# Substitutions in a nanobody modelled against a response regulator

The starting design was a 122-residue nanobody, modelled against a largely helical surface and adjoining loops of a response regulator from the Patescibacteria group (the sequence may be a single domain).

Target: MDKNVFLIEDDRFLREMLSQKLSEQKIKVDVAMDGKTALEMVKTIKPDLVLSDLLLPDVDGFDILAEIQKNPNFANVPVLVLSNLDRMEDIKRAKDLGAKDFMVKSNFTSNEIVAKVKEFLKI

Starting nanobody: QVQLVESGGGSVQPGGSLRLSCVVSGYTSGIYLMGWFRQVPGKGLEWVSGIERADDDAYYADSVKGRFTISQDNAKNTVYLQMNSLKPEDTAMYYCAASVYESRTRRYKQYWGKGTQVTVSS

Predicted complex (target, then binder):
Amino acid sequence: MDKNVFLIEDDRFLREMLSQKLSEQKIKVDVAMDGKTALEMVKTIKPDLVLSDLLLPDVDGFDILAEIQKNPNFANVPVLVLSNLDRMEDIKRAKDLGAKDFMVKSNFTSNEIVAKVKEFLKI
Amino acid sequence: QVQLVESGGGSVQPGGSLRLSCVVSGYTSGIYLMGWFRQVPGKGLEWVSGIERADDDAYYADSVKGRFTISQDNAKNTVYLQMNSLKPEDTAMYYCAASVYESRTRRYKQYWGKGTQVTVSS
Repeated sequence: MDKNVFLIEDDRFLREMLSQKLSEQKIKVDVAMDGKTALEMVKTIKPDLVLSDLLLPDVDGFDILAEIQKNPNFANVPVLVLSNLDRMEDIKRAKDLGAKDFMVKSNFTSNEIVAKVKEFLKI
Repeated sequence: QVQLVESGGGSVQPGGSLRLSCVVSGYTSGIYLMGWFRQVPGKGLEWVSGIERADDDAYYADSVKGRFTISQDNAKNTVYLQMNSLKPEDTAMYYCAASVYESRTRRYKQYWGKGTQVTVSS
């Protein structure tokens, strides 16, 4: 069975890089390139994992985490944060809103990000 | 703050090869990703290829995979796109682009070159 990742990321190069690397692992990727699109997609999408930035051009990424946390369709869907926010208060807030892990972008290579995704997808 | 200058475009027959270069100057320490986009007249920008600066990982659009190779020489601040087995549909303006980390906003900003024309025709 193919796994599906919901990627919320506004930087086009990072979106293309992660989508390509995940596809090479036979992981389907659905993409939101801004927060408003992400909030609309949350209403109908059923991914196996969410990989989300918090620094988006239009909405507070923590509001997206809160909406996902409230949605019963996501009850068993791990949410991983990939963001350049690095303060302990931001990390704690994300975890309080249901994030299973928090990756500061500058600390991880693309291969390490993909490895973390596969870990939570149990593949 | 980052400047990108492409070169190496030109005209070539189908099946031919070209090598594009992109010289990067300015604030290069913040560059996370570099790559190439292309634009056929009357169409939007199409992503072609990208490379991660830290580990040389390369990524390709399906339409060019196996034919194009992206590489970089960080000592020369230069990114290359080797284009082999060129087809008429590869005819486009090719733009070098960089995704640069901005510490003030903690977000990436994209910088673009002026483009170099590639024309594939018999």

Numbering is sequential along each chain, not by an antibody scheme. All structures were predicted, and every verdict on binding was computed from their interfaces rather than measured.

The nanobody's Leu33, Phe37, Trp47, Ala97 and Ser99 surrounded the target's Phe13. CDR2 lay along the target's Met17, Gln20 and Lys21 and reached Ser110, while CDR3 met the target's loops around Asp10, Leu55 and Asn84. Each step altered the reference, meaning the best design up to that point.

## Step 1: Val32, Leu57, Tyr105 and Leu108

With valine in place of Tyr32, leucine in place of Asp57 and Tyr108, and tyrosine in place of Thr105, the design underperformed in silico. No reliable pose emerged. In the reference, CDR2's Asp57 had paired with the target's Lys21, and Tyr32 and Tyr108 had lain against the target's Leu14 and Lys105, respectively. Any of these losses could have mattered.

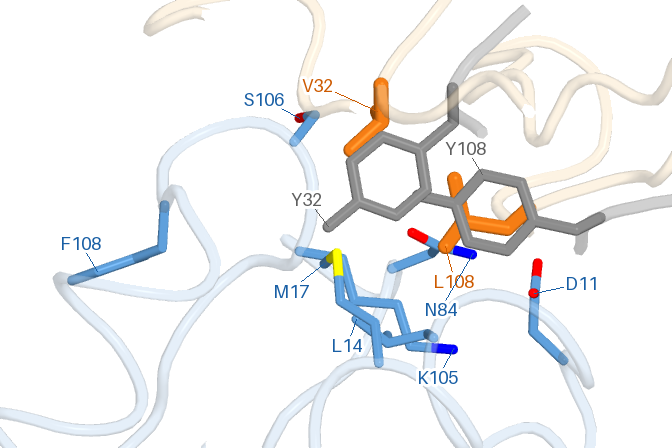
Leu108 and Val32 near the target's Asp11, Leu14 and Lys105, with old side chains gray, new ones orange and target residues blue. In every panel, a dashed line is a polar contact in that particular model; only those that persist from model to model count as bonds in the text.

## Step 2: Glu110

Glutamate in place of Gln110, in CDR3, left predicted affinity essentially unchanged, and the reference stayed. The glutamine had only grazed the target. Glutamate formed a salt bridge with the target's Arg12 but also approached the acidic Asp11, so attraction and repulsion may have cancelled.

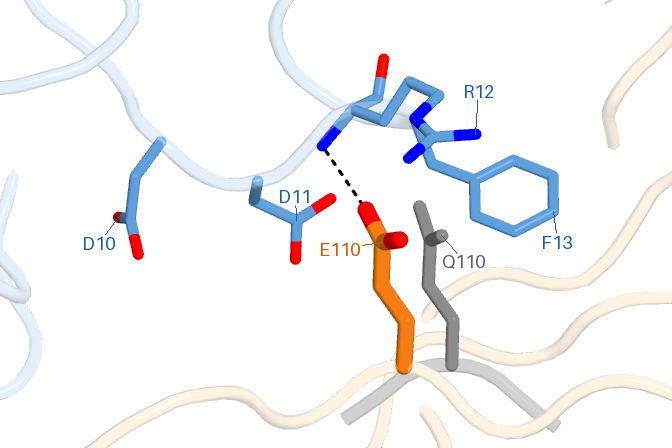
Glutamate in place of Gln110, beside the target's Asp11, Arg12 and Phe13.

## Step 3: Lys59, Gly98, Met99 and Gly108

Lysine in place of Tyr59, methionine in place of Ser99, and glycine in place of Ala98 and Tyr108 decreased predicted affinity. The complex could not be modelled with confidence. Lysine would have brought positive charge toward the target's Lys21, where CDR2's tyrosine had rested, and the glycines may have loosened CDR3.

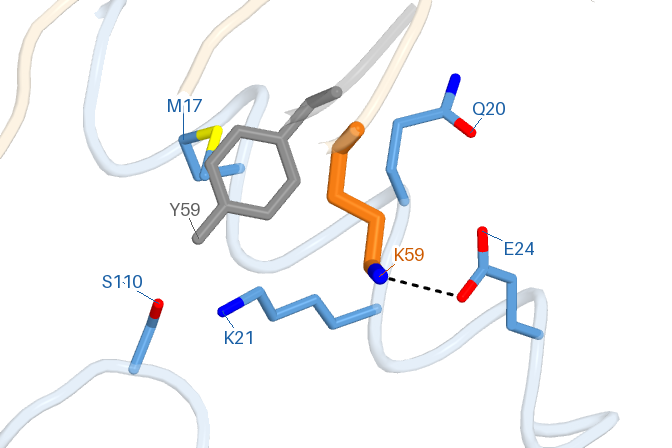
Lysine in place of Tyr59, with the target's Met17, Gln20 and Lys21.

## Step 4: Arg32

Arginine in place of Tyr32, in CDR1, outperformed the starting design in silico and became the reference. Tyrosine had leaned on the target's Leu14, whereas arginine hydrogen-bonded to the backbone of the target's Lys105 and Phe108. Its long side chain and guanidinium donors suit exposed carbonyls, and this apparently outweighed some contacts lost in CDR2.

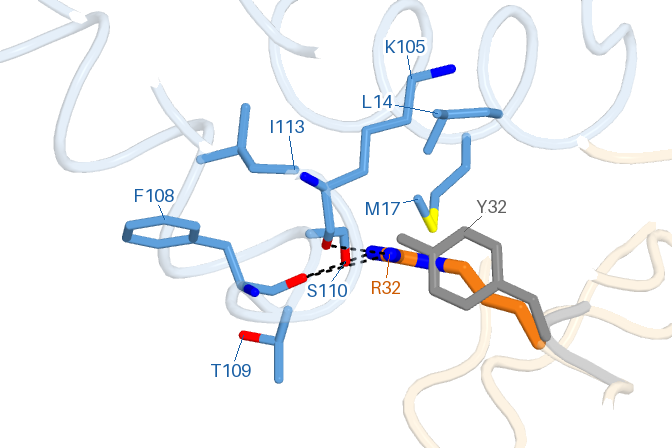
Arginine in place of Tyr32, with the target's Leu14, Lys105 and Phe108.

## Step 5: Leu99

Predicted affinity hardly moved with leucine in place of Ser99, so this CDR3 substitution was not kept. Serine's hydrogen bond to the target's Asp11 gave way to packing against Asp11 and Leu14, while contact with Phe13 persisted. Here the trade seemed roughly even.

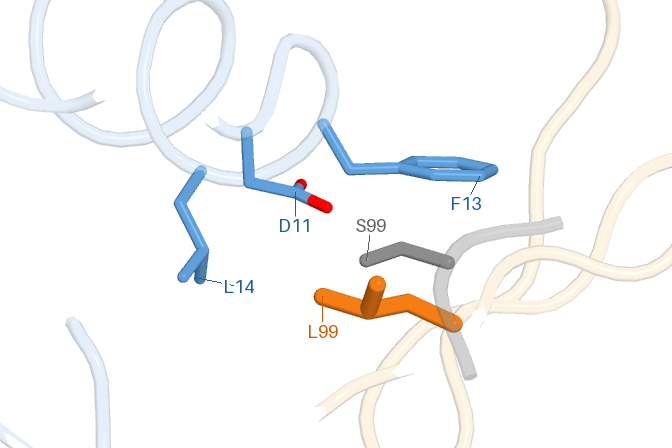
Leucine in place of Ser99, beside the target's Asp11, Phe13 and Leu14.

## Step 6: Ile57, Asp99, Phe101 and Ile108

This step put isoleucine in place of Asp57 and Tyr108, aspartate in place of Ser99, and phenylalanine in place of Tyr101. Predicted affinity decreased sharply, and no dependable pose was found. Plausible causes included an acid facing the target's Asp11 and the loss of Asp57's bonds to the target's Lys21 and Asn111.

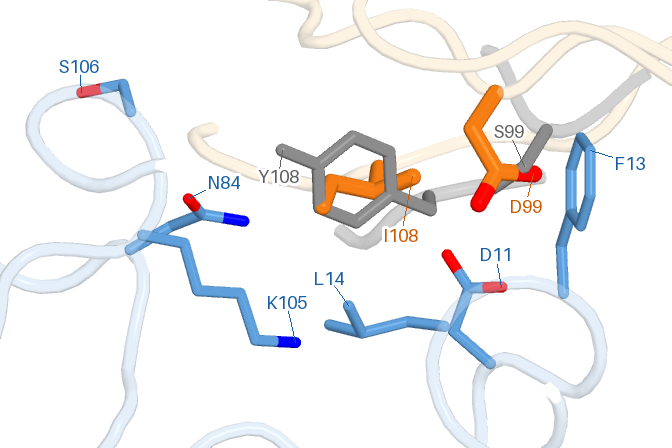
Ile108 and Asp99, with the target's Asp11, Phe13 and Lys105.

## Step 7: Tyr33, Leu35, Thr52 and Lys107

A variant with tyrosine in place of Leu33, leucine in place of Gly35, threonine in place of Glu52 and lysine in place of Arg107 underperformed badly in silico. Its placement was uncertain. The larger CDR1 side chains may have crowded the target's Phe13. The substitutions also disturbed the residues bonded to the target's Ser110 (Glu52) and Asp10 (Arg107).

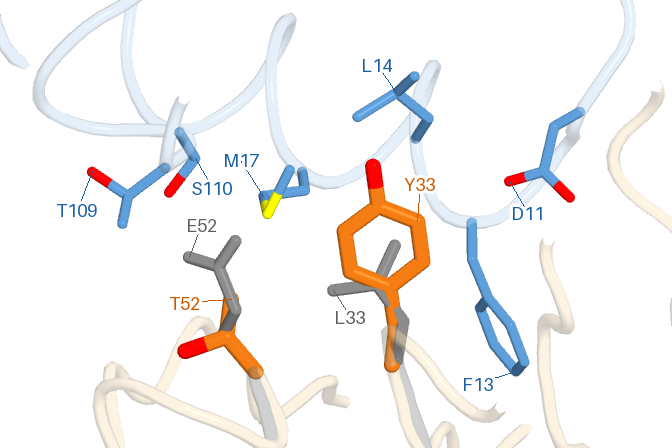
Tyr33 and Thr52, laid onto the earlier design's pose, near the target's Phe13, Met17 and Ser110.

## Step 8: Ser56, Leu101, Leu106 and Glu110

Serine in place of Asp56, leucine in place of Tyr101 and Arg106, and glutamate in place of Gln110 increased predicted affinity, and all were carried forward. In CDR3, Arg106 had paired with the target's Asp86 but sat near the like-charged Arg87. Leucine escaped that repulsion and nestled against the target's Asn84 and Leu85, with a backbone hydrogen bond to Asn84.

Glu110 again paired with the target's Arg12, Leu101 only brushed the surface, and position 56 stayed clear of it. No single substitution could take the credit.

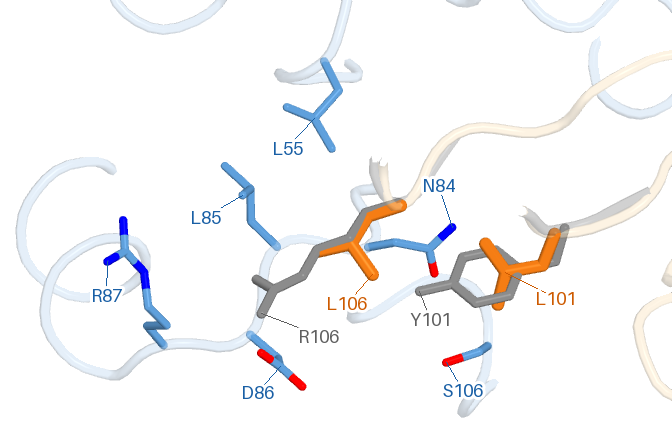
Leu106 and Leu101, with the target's Asn84, Leu85, Asp86 and Arg87.

## Step 9: Gly55

With glycine in place of Asp55, the nanobody underperformed the reference in silico. The aspartate had made only glancing contact with the target's Thr109 and Asn111, and glycine made no lasting contact. That small loss explained little, though glycine may have made CDR2 more flexible.

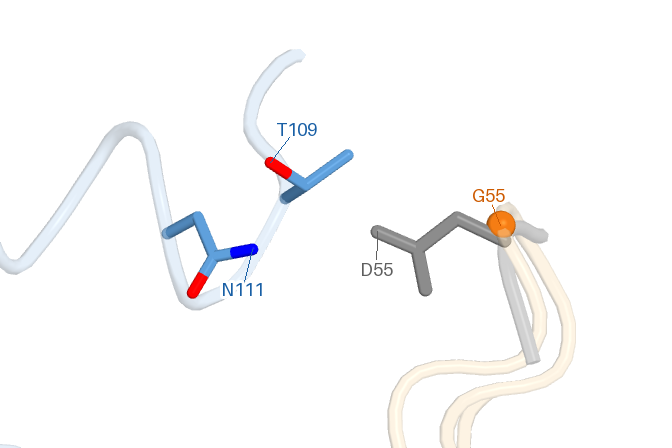
Glycine in place of Asp55, near the target's Thr109 and Asn111.

## Step 10: Leu32, Glu97, Ala106 and Phe107

Leucine in place of Arg32, glutamate in place of Ala97, alanine in place of Leu106 and phenylalanine in place of Arg107 brought a large decrease in predicted affinity. No convincing complex resulted. The new side chains could reproduce neither Arg32's hydrogen bonds nor Arg107's salt bridge to the target's Asp10, and Glu97 would have put a charge against the target's Phe13.

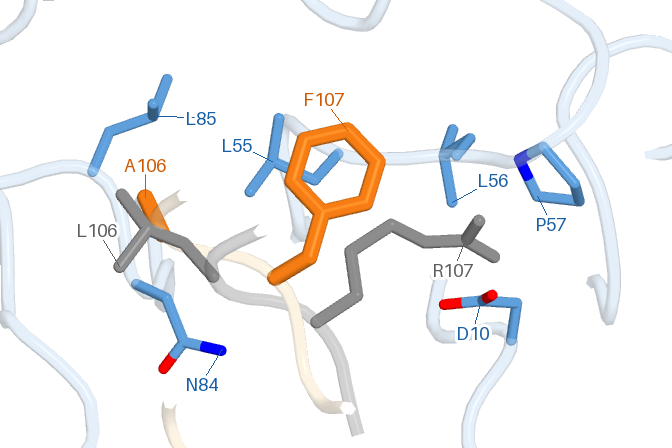
Phe107 and Ala106, with the target's Asp10, Leu55, Pro57 and Asn84.

## Step 11: Ile32

Isoleucine in place of Arg32 decreased predicted affinity steeply. The hydrogen bonds to the backbone of the target's Lys105 and Phe108 vanished, and isoleucine found no stable contact, even with Leu14. A short, branched hydrocarbon apparently lacked both the reach and the donors this site favored.

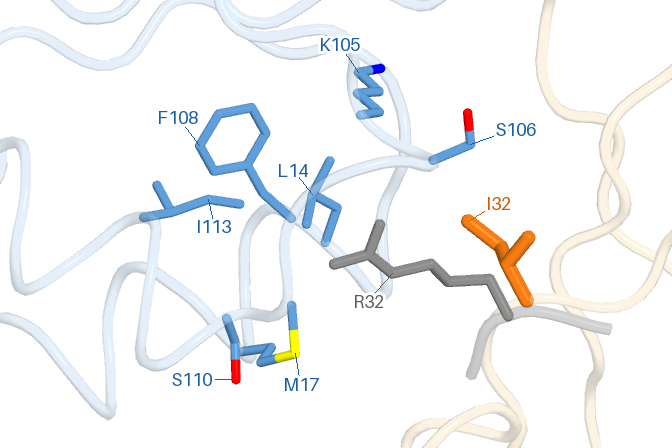
Isoleucine in place of Arg32, with the target's Leu14, Lys105 and Phe108.

## Step 12: Ala33, Leu99, Asp102 and Arg103

Alanine in place of Leu33, leucine in place of Ser99, aspartate in place of Glu102 and arginine in place of Ser103 together outperformed the reference in silico and replaced it. Ala33, in CDR1, kept contact with the target's Phe13 and Met17 but gave up Leu14, which Leu99 now touched. Arg32 gained a hydrogen bond to the target's Ser110. CDR3 positions 102 and 103 had no persistent target contact before or after, and the source of the gain was unclear.

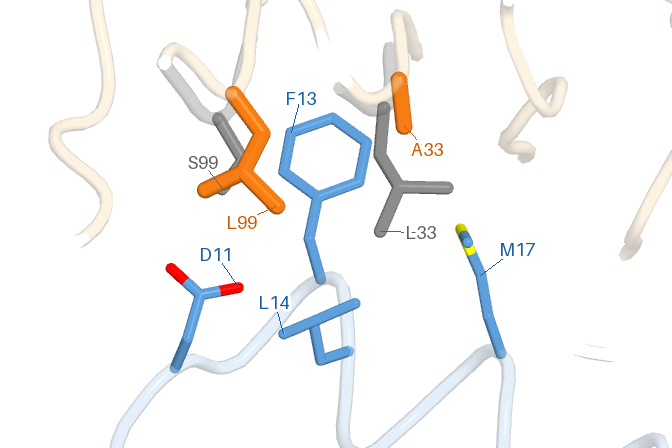
Leu99 and Ala33, beside the target's Phe13, Leu14 and Met17.

## Step 13: Glu33, Leu55, Glu59 and Phe99

Predicted affinity decreased greatly with glutamate in place of Ala33 and Tyr59, leucine in place of Asp55, and phenylalanine in place of Leu99. The model settled on no trustworthy pose. Both glutamates replaced residues that had lain against the target's hydrophobic Met17, and phenylalanine may have been too bulky beside the target's Phe13.

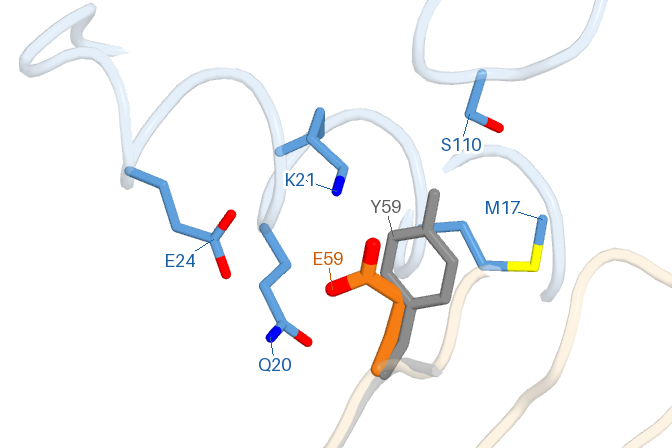
Glutamate in place of Tyr59, laid onto the earlier design's pose, near the target's Met17, Gln20 and Lys21.

## Step 14: Ser99

Serine in place of Leu99 increased predicted affinity, giving a new reference. The hydrogen bond to the target's Asp11 returned, and CDR2's Glu52 and Asp55 gained packing on the target's Met17 and Thr109, respectively. Since the two residues had been about equal in step 5, the preference seemed to depend on the surroundings. It also suggested that step 12 owed its gain to its other substitutions.

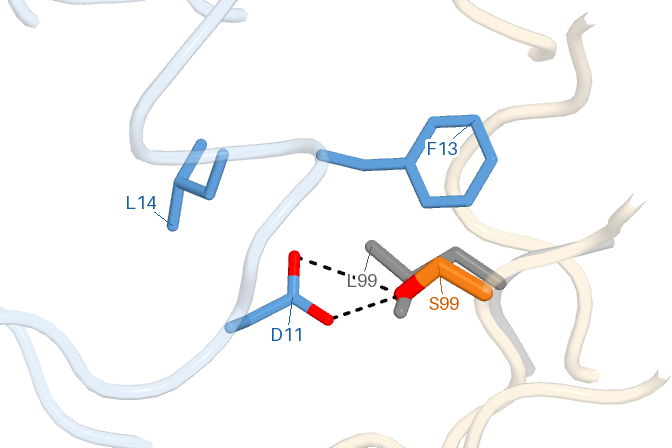
Serine in place of Leu99, beside the target's Asp11, Phe13 and Leu14.

## Step 15: Arg59

Arginine in place of Tyr59 underperformed in silico. It preserved the packing along the target's helix and added a hydrogen bond to Gln20 and a salt bridge to Glu24, but brought positive charge close to the target's Lys21. The nanobody's Asp57 also lost its bond to the target's Asn111, and Ala33 and Glu52 slipped off the target's Met17. These costs probably exceeded the gains.

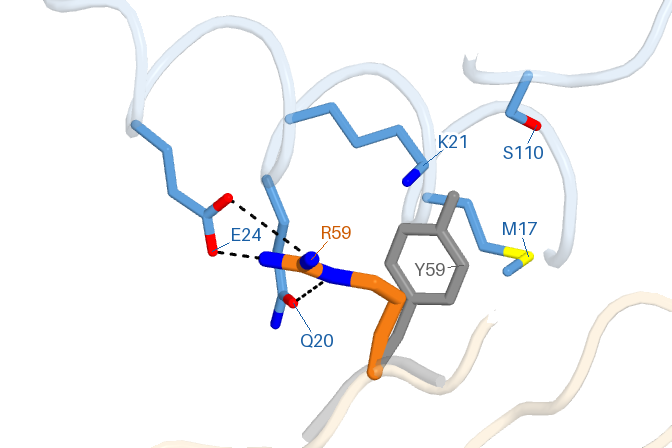
Arginine in place of Tyr59, with the target's Gln20, Lys21 and Glu24.

## Step 16: Met97, Tyr98, Asn106 and His108

In CDR3, methionine in place of Ala97, tyrosine in place of Ala98, asparagine in place of Leu106 and histidine in place of Tyr108 decreased predicted affinity markedly. Met97 reached the target's Arg12, but Ser99 lost its hold on the target's Asp11 and Phe13, perhaps displaced by bulkier neighbors. Asn106 kept the backbone bond to the target's Asn84 without leucine's packing. His108 also bonded to Asn84, abandoning the tyrosine's contacts with the target's Asp11 and Lys105.

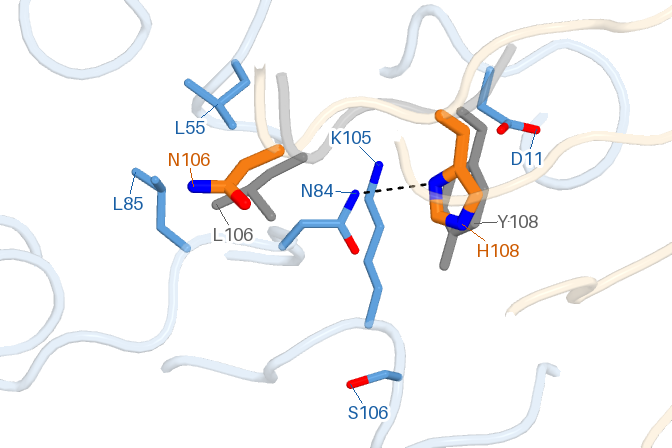
His108 and Asn106, with the target's Asp11, Asn84 and Lys105.

## Step 17: Tyr32, Thr99, Arg106 and Asp110

The design with tyrosine in place of Arg32, threonine in place of Ser99, arginine in place of Leu106 and aspartate in place of Glu110 underperformed by a wide margin in silico. Tyr32 bonded to the backbone of the target's Phe108 but not Lys105. The shorter Asp110 lost the salt bridge to the target's Arg12 and sat near the acidic Asp11. Thr99 preserved serine's contacts, and Arg106 regained the target's Asp86, evidently without compensating.

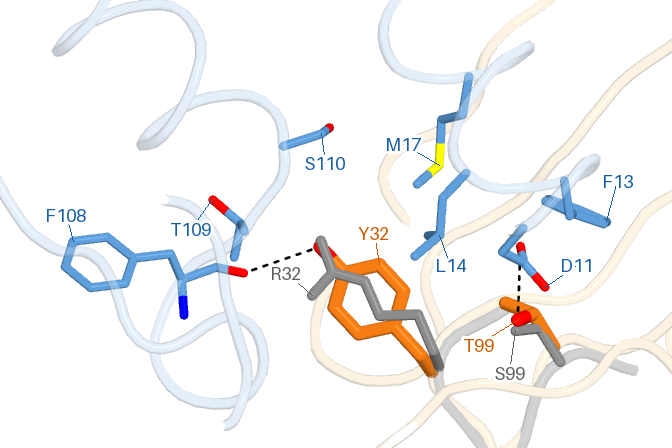
Tyr32 and Thr99, with the target's Asp11, Leu14 and Phe108.

## Step 18: Tyr32, Val33, Lys106 and Asp110

Tyrosine in place of Arg32, valine in place of Ala33, lysine in place of Leu106 and aspartate in place of Glu110 produced a steep decrease in predicted affinity. Tyr32 rested on the target's Leu14 without arginine's hydrogen bonds, and Val33 lost the target's Met17. Lys106 paired with the target's Asp86, while Asp110 again traded the target's Arg12 for proximity to Asp11. The substitutions shared with step 17 were suspects, though neither step isolated them.

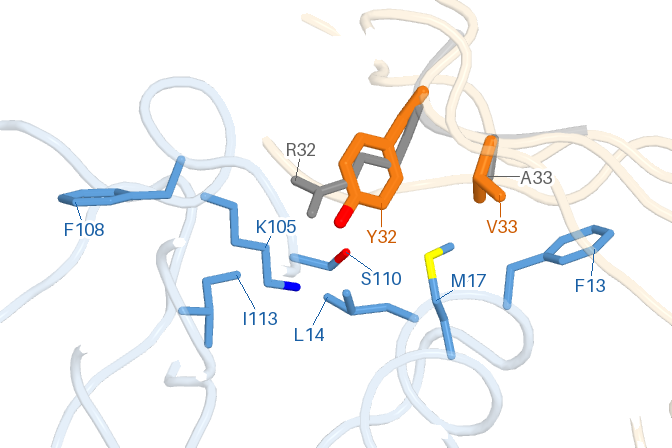
Tyr32 and Val33, with the target's Phe13, Leu14 and Met17.

## The resulting design

The best design came from step 14. It far outperformed the start in silico, with a confidently predicted interface, and carried Arg32, Ala33, Ser56, Leu101, Asp102, Arg103, Leu106 and Glu110.

Its sequence: QVQLVESGGGSVQPGGSLRLSCVVSGYTSGIRAMGWFRQVPGKGLEWVSGIERADSDAYYADSVKGRFTISQDNAKNTVYLQMNSLKPEDTAMYYCAASVLDRRTLRYKEYWGKGTQVTVSS

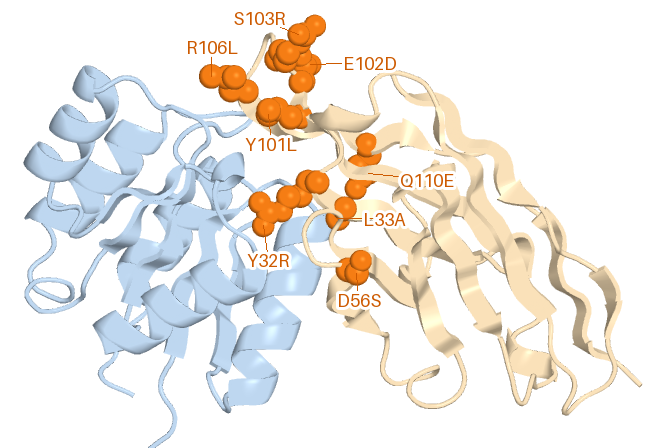
The whole final complex, with the target pale blue, the nanobody pale orange and side chains that differ from the start as orange spheres.

## What this target wants from a binder

The predictions favored a snug site for the target's Phe13, lined by the nanobody's Phe37 and small residues at 33, 97 and 99, with serine at 99 bonding to the target's Asp11. The clearest single preference was for arginine at 32, donating hydrogen bonds to the backbone of the target's Lys105 and Phe108. Along the helix, they favored the nanobody's Tyr59 over arginine beside the target's Lys21, and in CDR2 they preferred Asp55 to glycine.

The best model also paired the nanobody's Asp57 with the target's Lys21, Glu52 with Ser110, Arg107 with Asp10, and Glu110 with Arg12. Its Leu106 covered the target's Asn84, and its Tyr108 the target's Asp11 and Lys105. Support for these was less direct, coming mostly from combined substitutions, and Glu110 alone was neutral.

The predictions argued against a short hydrophobic residue at 32 and, more tentatively, against bulk or charge crowding the target's Phe13. A new salt bridge brought no predicted gain by itself when it also placed like charges together, as beside the target's Asp11 or Lys21.